# Mutational analysis of a minibinder against a Rhipicephalus zinc-finger protein

The target is a putative C2H2-type zinc-finger protein from Rhipicephalus.

Target sequence: MAASIEPLFLPSRNQDKKDTNTSEVVCVFCDISFLVDKSFQGLLSHLLTEHKLVVSNFTGVADPPRYFAYWKKRFREVSDIADVCVTMKTNSGDDDVGPRETFLLLSEKLPEDDAIRWKLRKSKLDDVLASQELERTDTSFRRTCLFCKQVFTGNRATLLNHMARDHNFSVGRPDNLVYVEELLDILQDKLSNMQCLYCEKTFKDWQILKEHMRKNSTRR

Starting minibinder: GLDFDPANYFATIMLEAAEALLLFFEDLSEDQKVDLYAEFADEVADVEPDDGDDFEYSARVTRDDGIYFEMIFTADDDGLTVDAYFGSDDDDDD

Predicted structure:
């Protein structure tokens, strides 16, 4: 039913806000640093244009700041970068073999790059599983429903079930939800701005917004 | 560990390198880069490594307009190297 809400479980907004001052990533070859964002395009472009380094399939890297910190250290330790990268050479452009451009490629097909990417994925999965266990066993949970004044304590599933049953609002597959407090904070902020949780349209008052969301959460 | 299929391993690296290097080729339009990459990928899919010496994969595409792109992937004691060449074979019919 609402099983299509995959991206909501990525708490990018709260994470970005909390980590802005301490979440810079430094170039693996020089001292220029970049703010952590969701795409890392500034750092990736800098690596290509200033250092001729390409990281393949970057979207598959689970924890980019730790990934780049790893390679920054490793590039200082190795005697020859060709031992840990693919070396790409090109003679493009001219009619004769002039000076060759040399690029470096990090790829998950390389054993060391695969190992660090896997370690980071495993670490992130372990963190998620630990959060699920803490949320499952946490009796200190306390939160007001997004749509009424009822307060729920102890078990986050009770609140989620209440919102689904009494307000026709589901946040997806309950078994896959983690970081429920952060999700609820994001949703509460949207509602405080009179913004629909399904389509992001803004409305003039709560009653109009609530009726609009009721129509969007069910078959018309 | 390594992937389960050496041909897949080399082909994947060649395609990753091709994608990266085609971004660098400023003389090609985006449509030309897309077409060239797709044709090159078809050629890479048919390549078998030369297991007589060091591992070497080679693939080349030449388009009807004479533009070509070739890559030679080598795995040896010096590491993993991809040599890439592009240009025009618009030679020469006398």
């Amino acid at each position: 039913m609402a099983a299509s809400i995959e991206p909501l479980f990525l708490p990018s907004r709260n994470q970005d806000k909390k980590d802005t001052n301490t979440s810079e990533v430094v170039c693996v070859f020089c001292d220029i640093s970049f703010l952590v964002d969701k795409s890392f395009q500034g750092l990736l472009s800098h690596l290509l244009t200033e250092h001729k380094l390409v990281v393949s399939n970057f979207t598959g890297v689970a924890d980019p700041p730790r990934y780049f910190a790893y390679w920054k250290k490793r590039f200082r330790e190795v005697s020859d970068i060709a031992d840990v990268c693919v070396t790409m050479k090109t003679n493009s452009g001219d009619d004769d073999v002039g000076p060759r451009e040399t690029f470096l490629l990090l790829s998950e097909k390389l054993p060391e790059d695969d190992a660090i990417r896997w370690k980071l994925r495993k670490s992130k999965l372990d963190d998620v599983l630990a959060s699920q266990e803490l949320e499952r066993t946490d009796t200190s949970f306390r939160r007001t429903c997004l749509f009424c004044k009822q307060v729920f304590t102890g078990n986050r599933a009770t609140l989620l079930n209440h919102m689904a049953r009494d307000h026709n609002f589901s946040v997806g597959r309950p078994d896959n939800l983690v970081y429920v407090e952060e999700l609820l904070d994001i949703l509460q902020d949207k509602l405080s701005n009179m913004q629909c949780l399904y389509c992001e349209k803004t409305f003039k008052d709560w009653q109009i917004l609530k009726e609009h969301m009721r129509k969007n959460s069910t078959r018309r | 560990g390594l992937d389960f299929d050496p041909a897949n391993y080399f082909a994947t690296i060649m395609l990753e390198a091709a994608e990266a290097l085609l971004l660098f080729f400023e003389d090609l339009s985006e449509d030309q880069k897309v077409d060239l990459y797709a044709e090159f990928a078809d050629e890479v899919a048919d390549v078998e490594p030369d297991d007589g010496d060091d591992f070497e994969y080679s693939a080349r595409v030449t388009r009807d307009d004479g533009i070509y792109f070739e890559m030679i992937f080598t795995a040896d004691d010096d590491g993993l190297t991809v040599d890439a060449y592009f240009g025009s074979d618009d030679d020469d019919d006398d």

All structures and effects described here are computed rather than measured, and come from assessing the binding interface in predicted models.

1. V82I is expected to help, and is carried forward. Position 82 lies in the binder's third strand, whose backbone hydrogen-bonds to target Thr87 and Lys89. Isoleucine keeps this pairing and the contact with target Met88, and also reaches Val86. Its extra carbon plausibly covers more hydrophobic surface while retaining the β-branching that suits a strand.

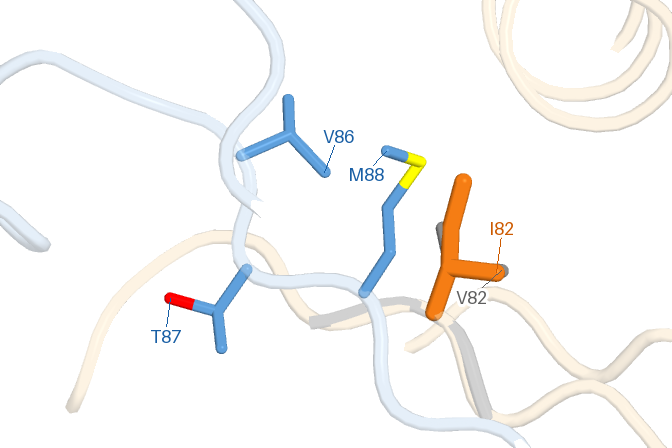
V82I beside target Val86, Thr87 and Met88, with the old side chain gray, the new one orange and target residues blue. Here and below, any dashes link polar atoms that lie close in one sampled model; the text follows the consensus of the predictions, so the two can differ.

2. L21F scores far below the best design so far and is dropped. Leucine and phenylalanine at this site in the binder's first helix both meet target Met88, Thr90 and Phe103. The contacts therefore leave the loss unexplained, although a rigid ring may fit poorly here.

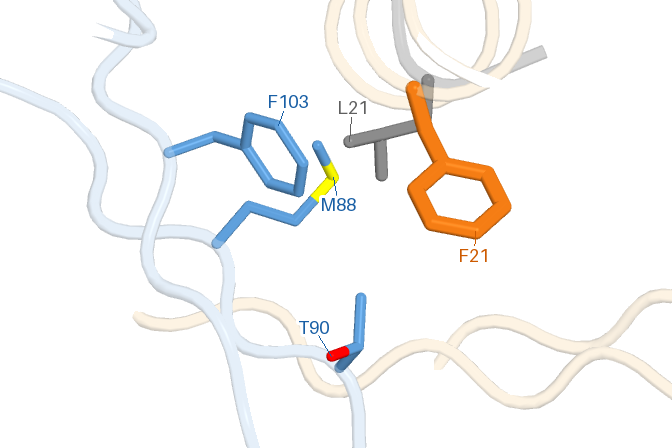
L21F with target Met88, Thr90 and Phe103.

3. The calculation favors F24I + S88N, and both mutations are kept. In the binder's helix, Ile24 preserves the phenylalanine's contacts with target Leu48 and Phe103. Neighboring Leu23 gains contact with Leu48, while Ala17 loses target Met88. In the binder's strand, Ser88 only grazes target Gly93 and Asn88 has no lasting partner. A smaller residue at 24 may seat the helix better, but neither mutation is tested alone.

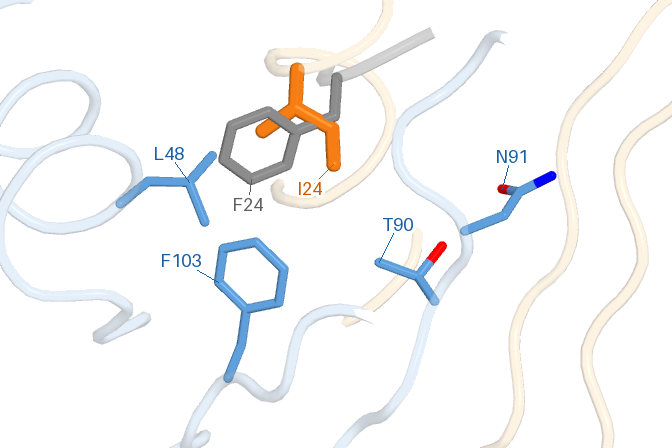
F24I with target Leu48, Thr90, Asn91 and Phe103.

4. I13M + L80A is expected to hurt and is not retained. Binder Met13 extends the helix's reach from target Lys109 to Val86 and Leu110. Ala80 keeps the strand's backbone bond to target Thr87 but gives up leucine's contact with Val86. The longer helix residue may not compensate for the shortened strand residue.

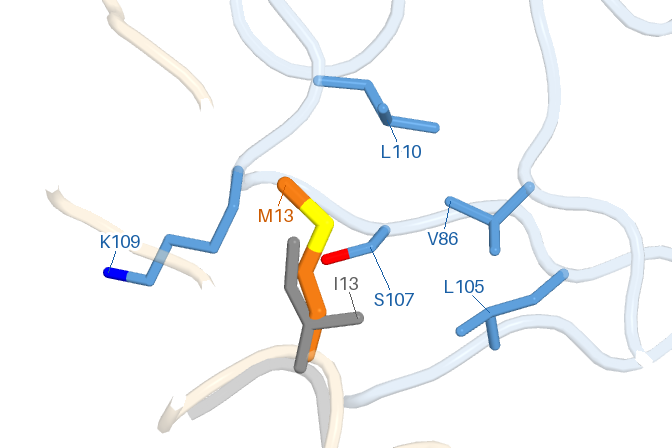
I13M with target Val86, Leu105, Ser107, Lys109 and Leu110.

5. I82L + Y85A is strongly disfavored, so the design stays as it is. Binder Leu82 makes the same contacts as isoleucine. Further along the strand, Tyr85 lies against target Arg100 and hydrogen-bonds to it, whereas alanine merely brushes Asn91. Losing the ring and losing β-branching could both contribute.

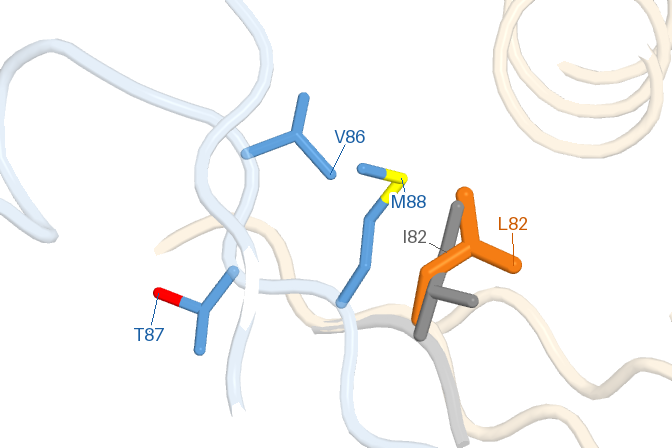
I82L with target Val86, Thr87 and Met88.

6. I13T + L80F also scores far below the best design so far and is discarded. The smaller, more polar Thr13 of the binder hardly reaches target Lys109 or Val86. Phe80 retains the backbone bond but exchanges target Val86 for Leu110. Together they appear to leave the hydrophobic Val86 poorly covered.

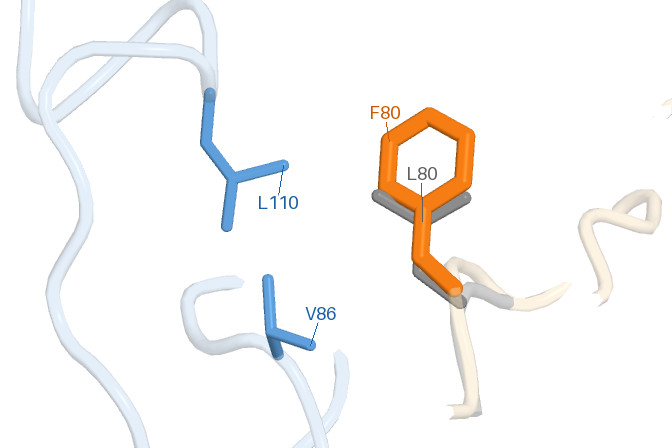
L80F with target Val86 and Leu110.

7. A84L + F86N is expected to hurt considerably and is rejected. In the binder's strand, Leu84 presses against target Thr90 and adds backbone pairing with Asn91. Asn86 loses the phenylalanine's backbone bond to Asn91 and its contact with target Gly93. The binder shifts on the target and Tyr85 no longer rests against target Arg100, suggesting that this end of the strand is displaced.

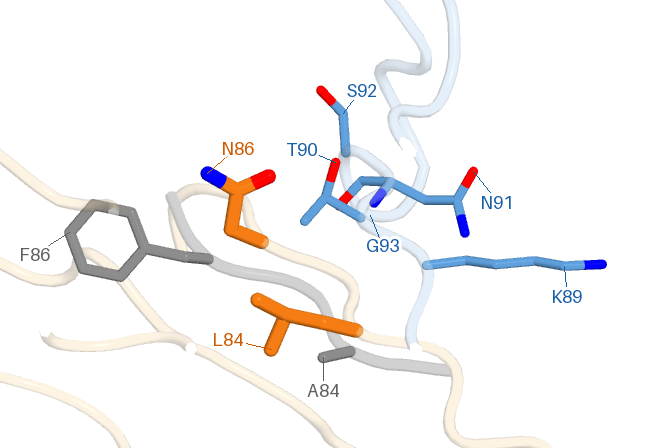
A84L + F86N with target Lys89, Thr90, Asn91, Ser92 and Gly93.

8. T12D + L80I scores above the best design so far and takes its place. In the binder's helix, Asp12 keeps the threonine's contact with target Lys109 and adds a salt bridge. Ile80 holds target Val86 and Thr87 as leucine does. Binder Ile13 gains Val86 as Ile82 loses it, and Ala17 regains target Met88, though binder Glu16 loses its bond to Ser56 and nears the like-charged Glu108. The salt bridge and a β-branched strand residue are both plausible sources of the gain.

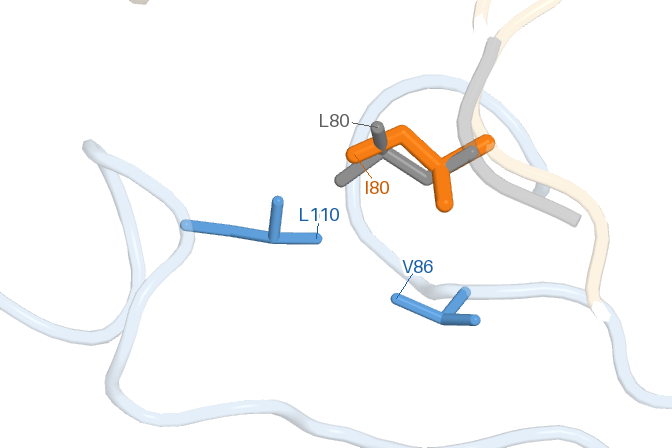
L80I with target Val86 and Leu110.

9. Y9V + Y85F leaves the prediction essentially unchanged and is not adopted. Valine replaces the binder's helical Tyr9 against target Lys109. Phe85 still lies against target Arg100 but lacks the hydrogen bond, suggesting that the tyrosine hydroxyl contributes little.

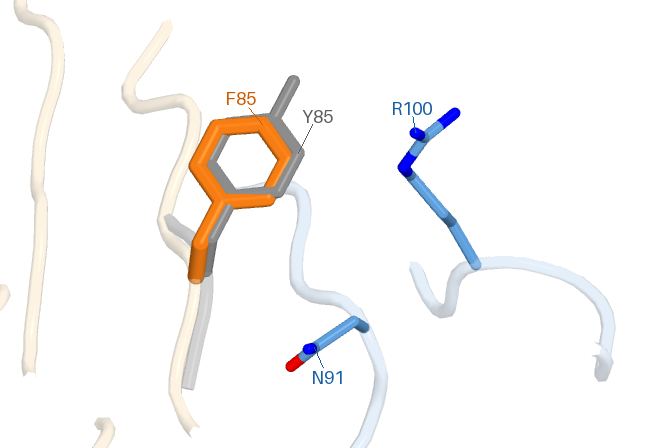
Y85F with target Asn91 and Arg100.

10. Y9V + D83E scores level with the best design so far, which stands. Binder Val9 again meets target Lys109, and Glu83 maintains the strand's salt bridge to target Arg100. The flexible arginine seems to accommodate either length of acidic side chain.

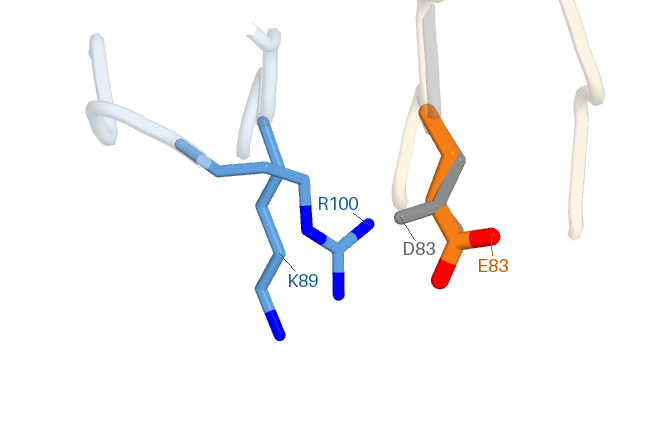
D83E with target Lys89 and Arg100.

11. The calculation disfavors A11P + Y85F, and the pair is dropped. Binder Phe85 behaves as in step 9, and neither residue at 11 engages the target. However, binder Ala20 loses target Met88 and Leu21 loses Thr90. Proline, which lacks a backbone amide hydrogen, probably disturbs the helix that carries them.

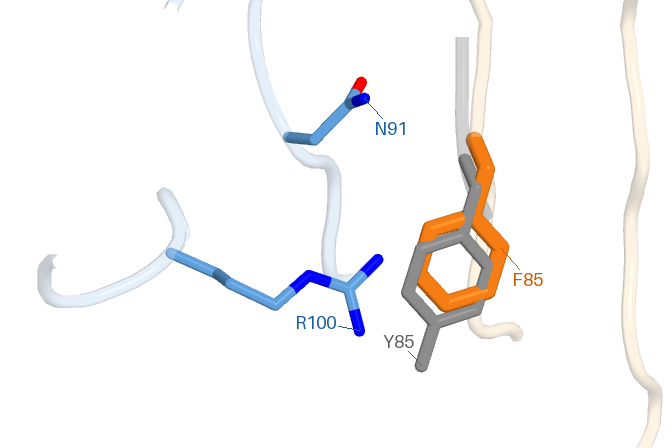
Y85F with target Asn91 and Arg100.

12. D27N + D78N is expected neither to help nor to hurt, and is set aside. Both mutations remove a negative charge from a binder loop. Asn27 comes just within reach of target Asp94, and position 78 remains in marginal contact with target Ala82. These charges seem too peripheral to matter.

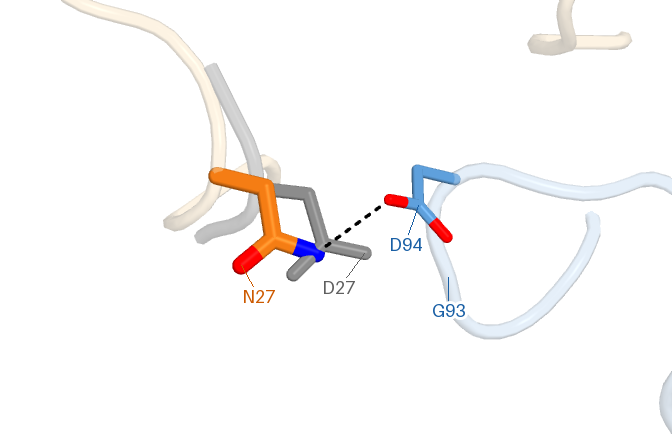
D27N with target Gly93 and Asp94.

13. D78E + F86L also makes no appreciable difference and is not kept. Binder Glu78, like aspartate, only skims target Ala82 and Asp83. Leu86 loses the contact with target Gly93 but preserves the backbone bond to Asn91, so an aromatic ring appears dispensable here.

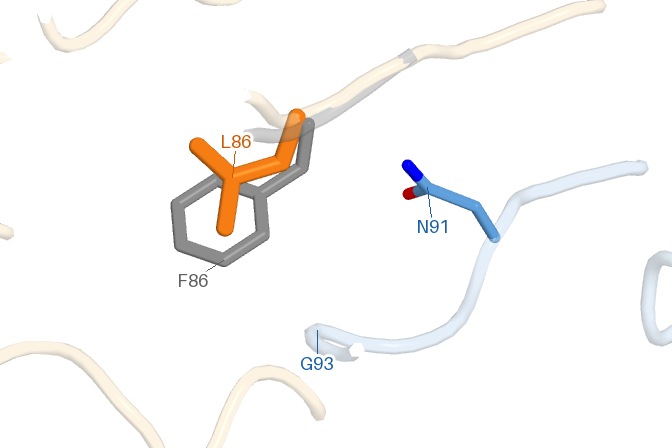
F86L with target Asn91 and Gly93.

14. Y9M + I82L scores below the best design so far and is discarded. Binder Met9 still meets target Lys109, and Leu82 keeps the isoleucine's contacts while adding Val86. Further along, binder Tyr85 moves from lying against target Arg100 to Asn91, and Phe86 loses its backbone bond. Leucine at 82, shared with step 5, may suit the strand less well, though it is never tested alone.

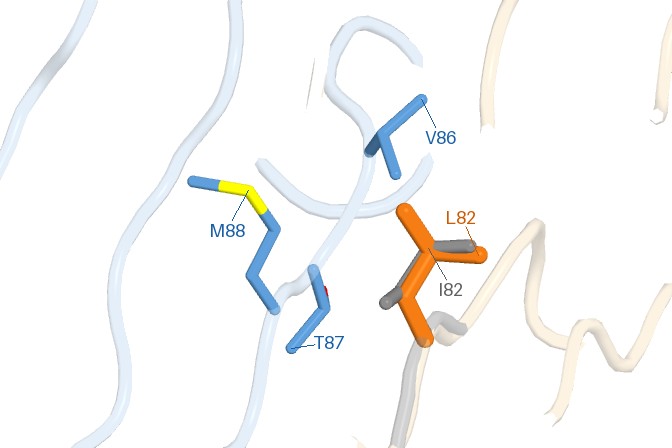
I82L with target Val86, Thr87 and Met88.

15. L23A + A84V is neutral in the calculation and is not carried forward. The binder's helix loses only a faint contact with target Leu48. Val84 keeps the strand paired with target Lys89 and trades a backbone bond to Arg100 for pairing with Asn91. A modest increase in size seems tolerable here.

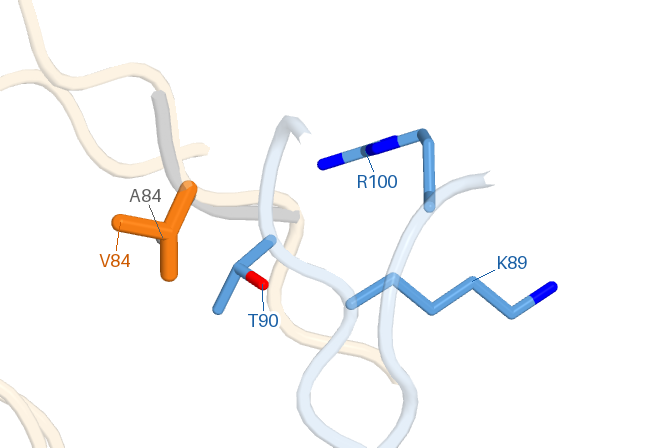
A84V with target Lys89, Thr90 and Arg100.

16. D5N + Y85F scores about the same as the best design so far, which remains in place. Binder position 5 sits in a loop and has no persistent target partner either way. Phe85 again rests against target Arg100, supporting the view that the hydroxyl is optional.

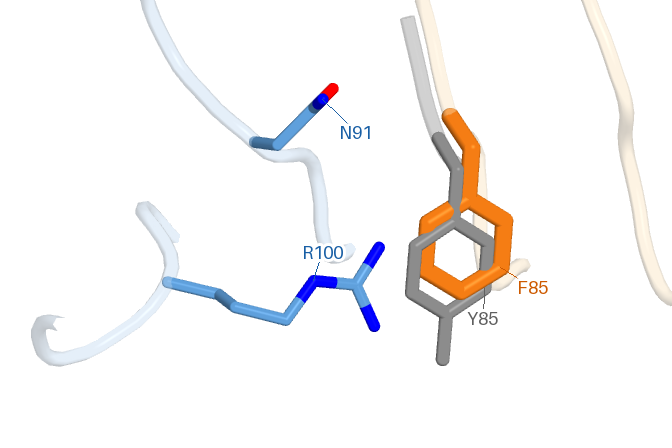
Y85F with target Asn91 and Arg100.

17. D27W + F86E is expected to hurt and is rejected. The binder's loop finds no stable contact at 27 with either residue. Glu86 loses the backbone bond to target Asn91 and the contact with Gly93, echoing asparagine in step 7. A polar residue may anchor this end of the strand poorly.

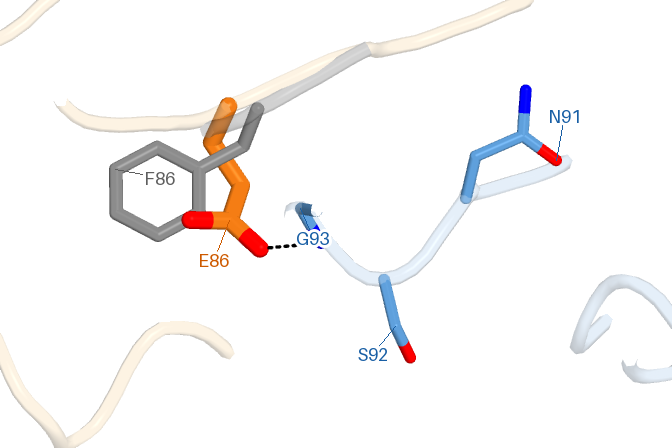
F86E with target Asn91, Ser92 and Gly93.

18. T81I + A84F is heavily disfavored and is not retained. Binder Ile81 meets target Lys89 as threonine does, while Phe84 presses against Lys89 and Thr90 and loses the backbone bond to Arg100. Binder Tyr9, Ile13 and Ala17 lose their contacts with target Lys109, Val86 and Met88, respectively. As in step 7, bulk at 84 may force a rearrangement.

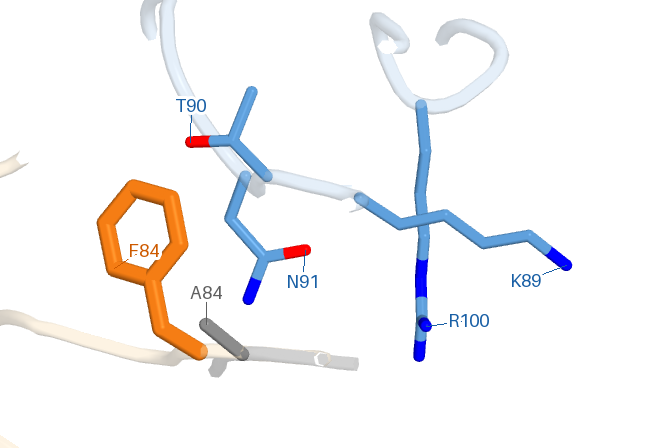
A84F with target Lys89, Thr90, Asn91 and Arg100.

The best design overall comes from step 8 and carries T12D + F24I + L80I + V82I + S88N. It scores far above the starting design, and its interface is predicted with confidence.

Final sequence: GLDFDPANYFADIMLEAAEALLLIFEDLSEDQKVDLYAEFADEVADVEPDDGDDFEYSARVTRDDGIYFEMIFTADDDGITIDAYFGNDDDDDD

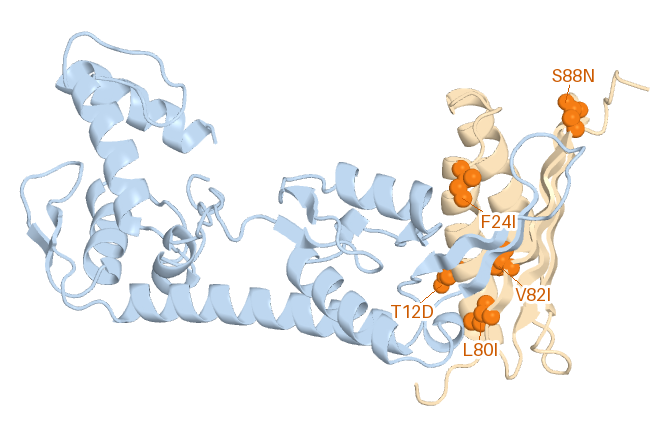
The final complex, with the target pale blue, the binder pale orange and side chains that differ from the start as orange spheres.

For this target, the predictions favor a binder strand, spanning positions 80 to 86, that hydrogen-bonds along target Thr87 to Asn91. Isoleucine is preferred at binder positions 80 and 82, against target Val86 and Met88, with only the gain at 82 shown by a single mutation. Position 84 suits a small residue such as alanine or valine, and 86 a hydrophobic one such as phenylalanine or leucine. Target Arg100 is well served by an acid at binder position 83 and an aromatic ring at 85.

Beside the strand, the calculation favors an intact helix with aliphatic residues at binder positions 13, 17, 20, 21 and 24, covering target Val86, Met88, Val54, Leu48 and Phe103. Aspartate at binder position 12 complements target Lys109, while position 9 accepts tyrosine or valine. Removing charge at binder loop positions 5, 27 and 78 has little predicted effect.

The clearest substitution to avoid is phenylalanine at binder position 21. On the evidence of paired mutations, the predictions also argue against proline at 11, methionine or threonine at 13, alanine or phenylalanine at 80, leucine at 82, bulky residues at 84, alanine at 85 and polar residues at 86.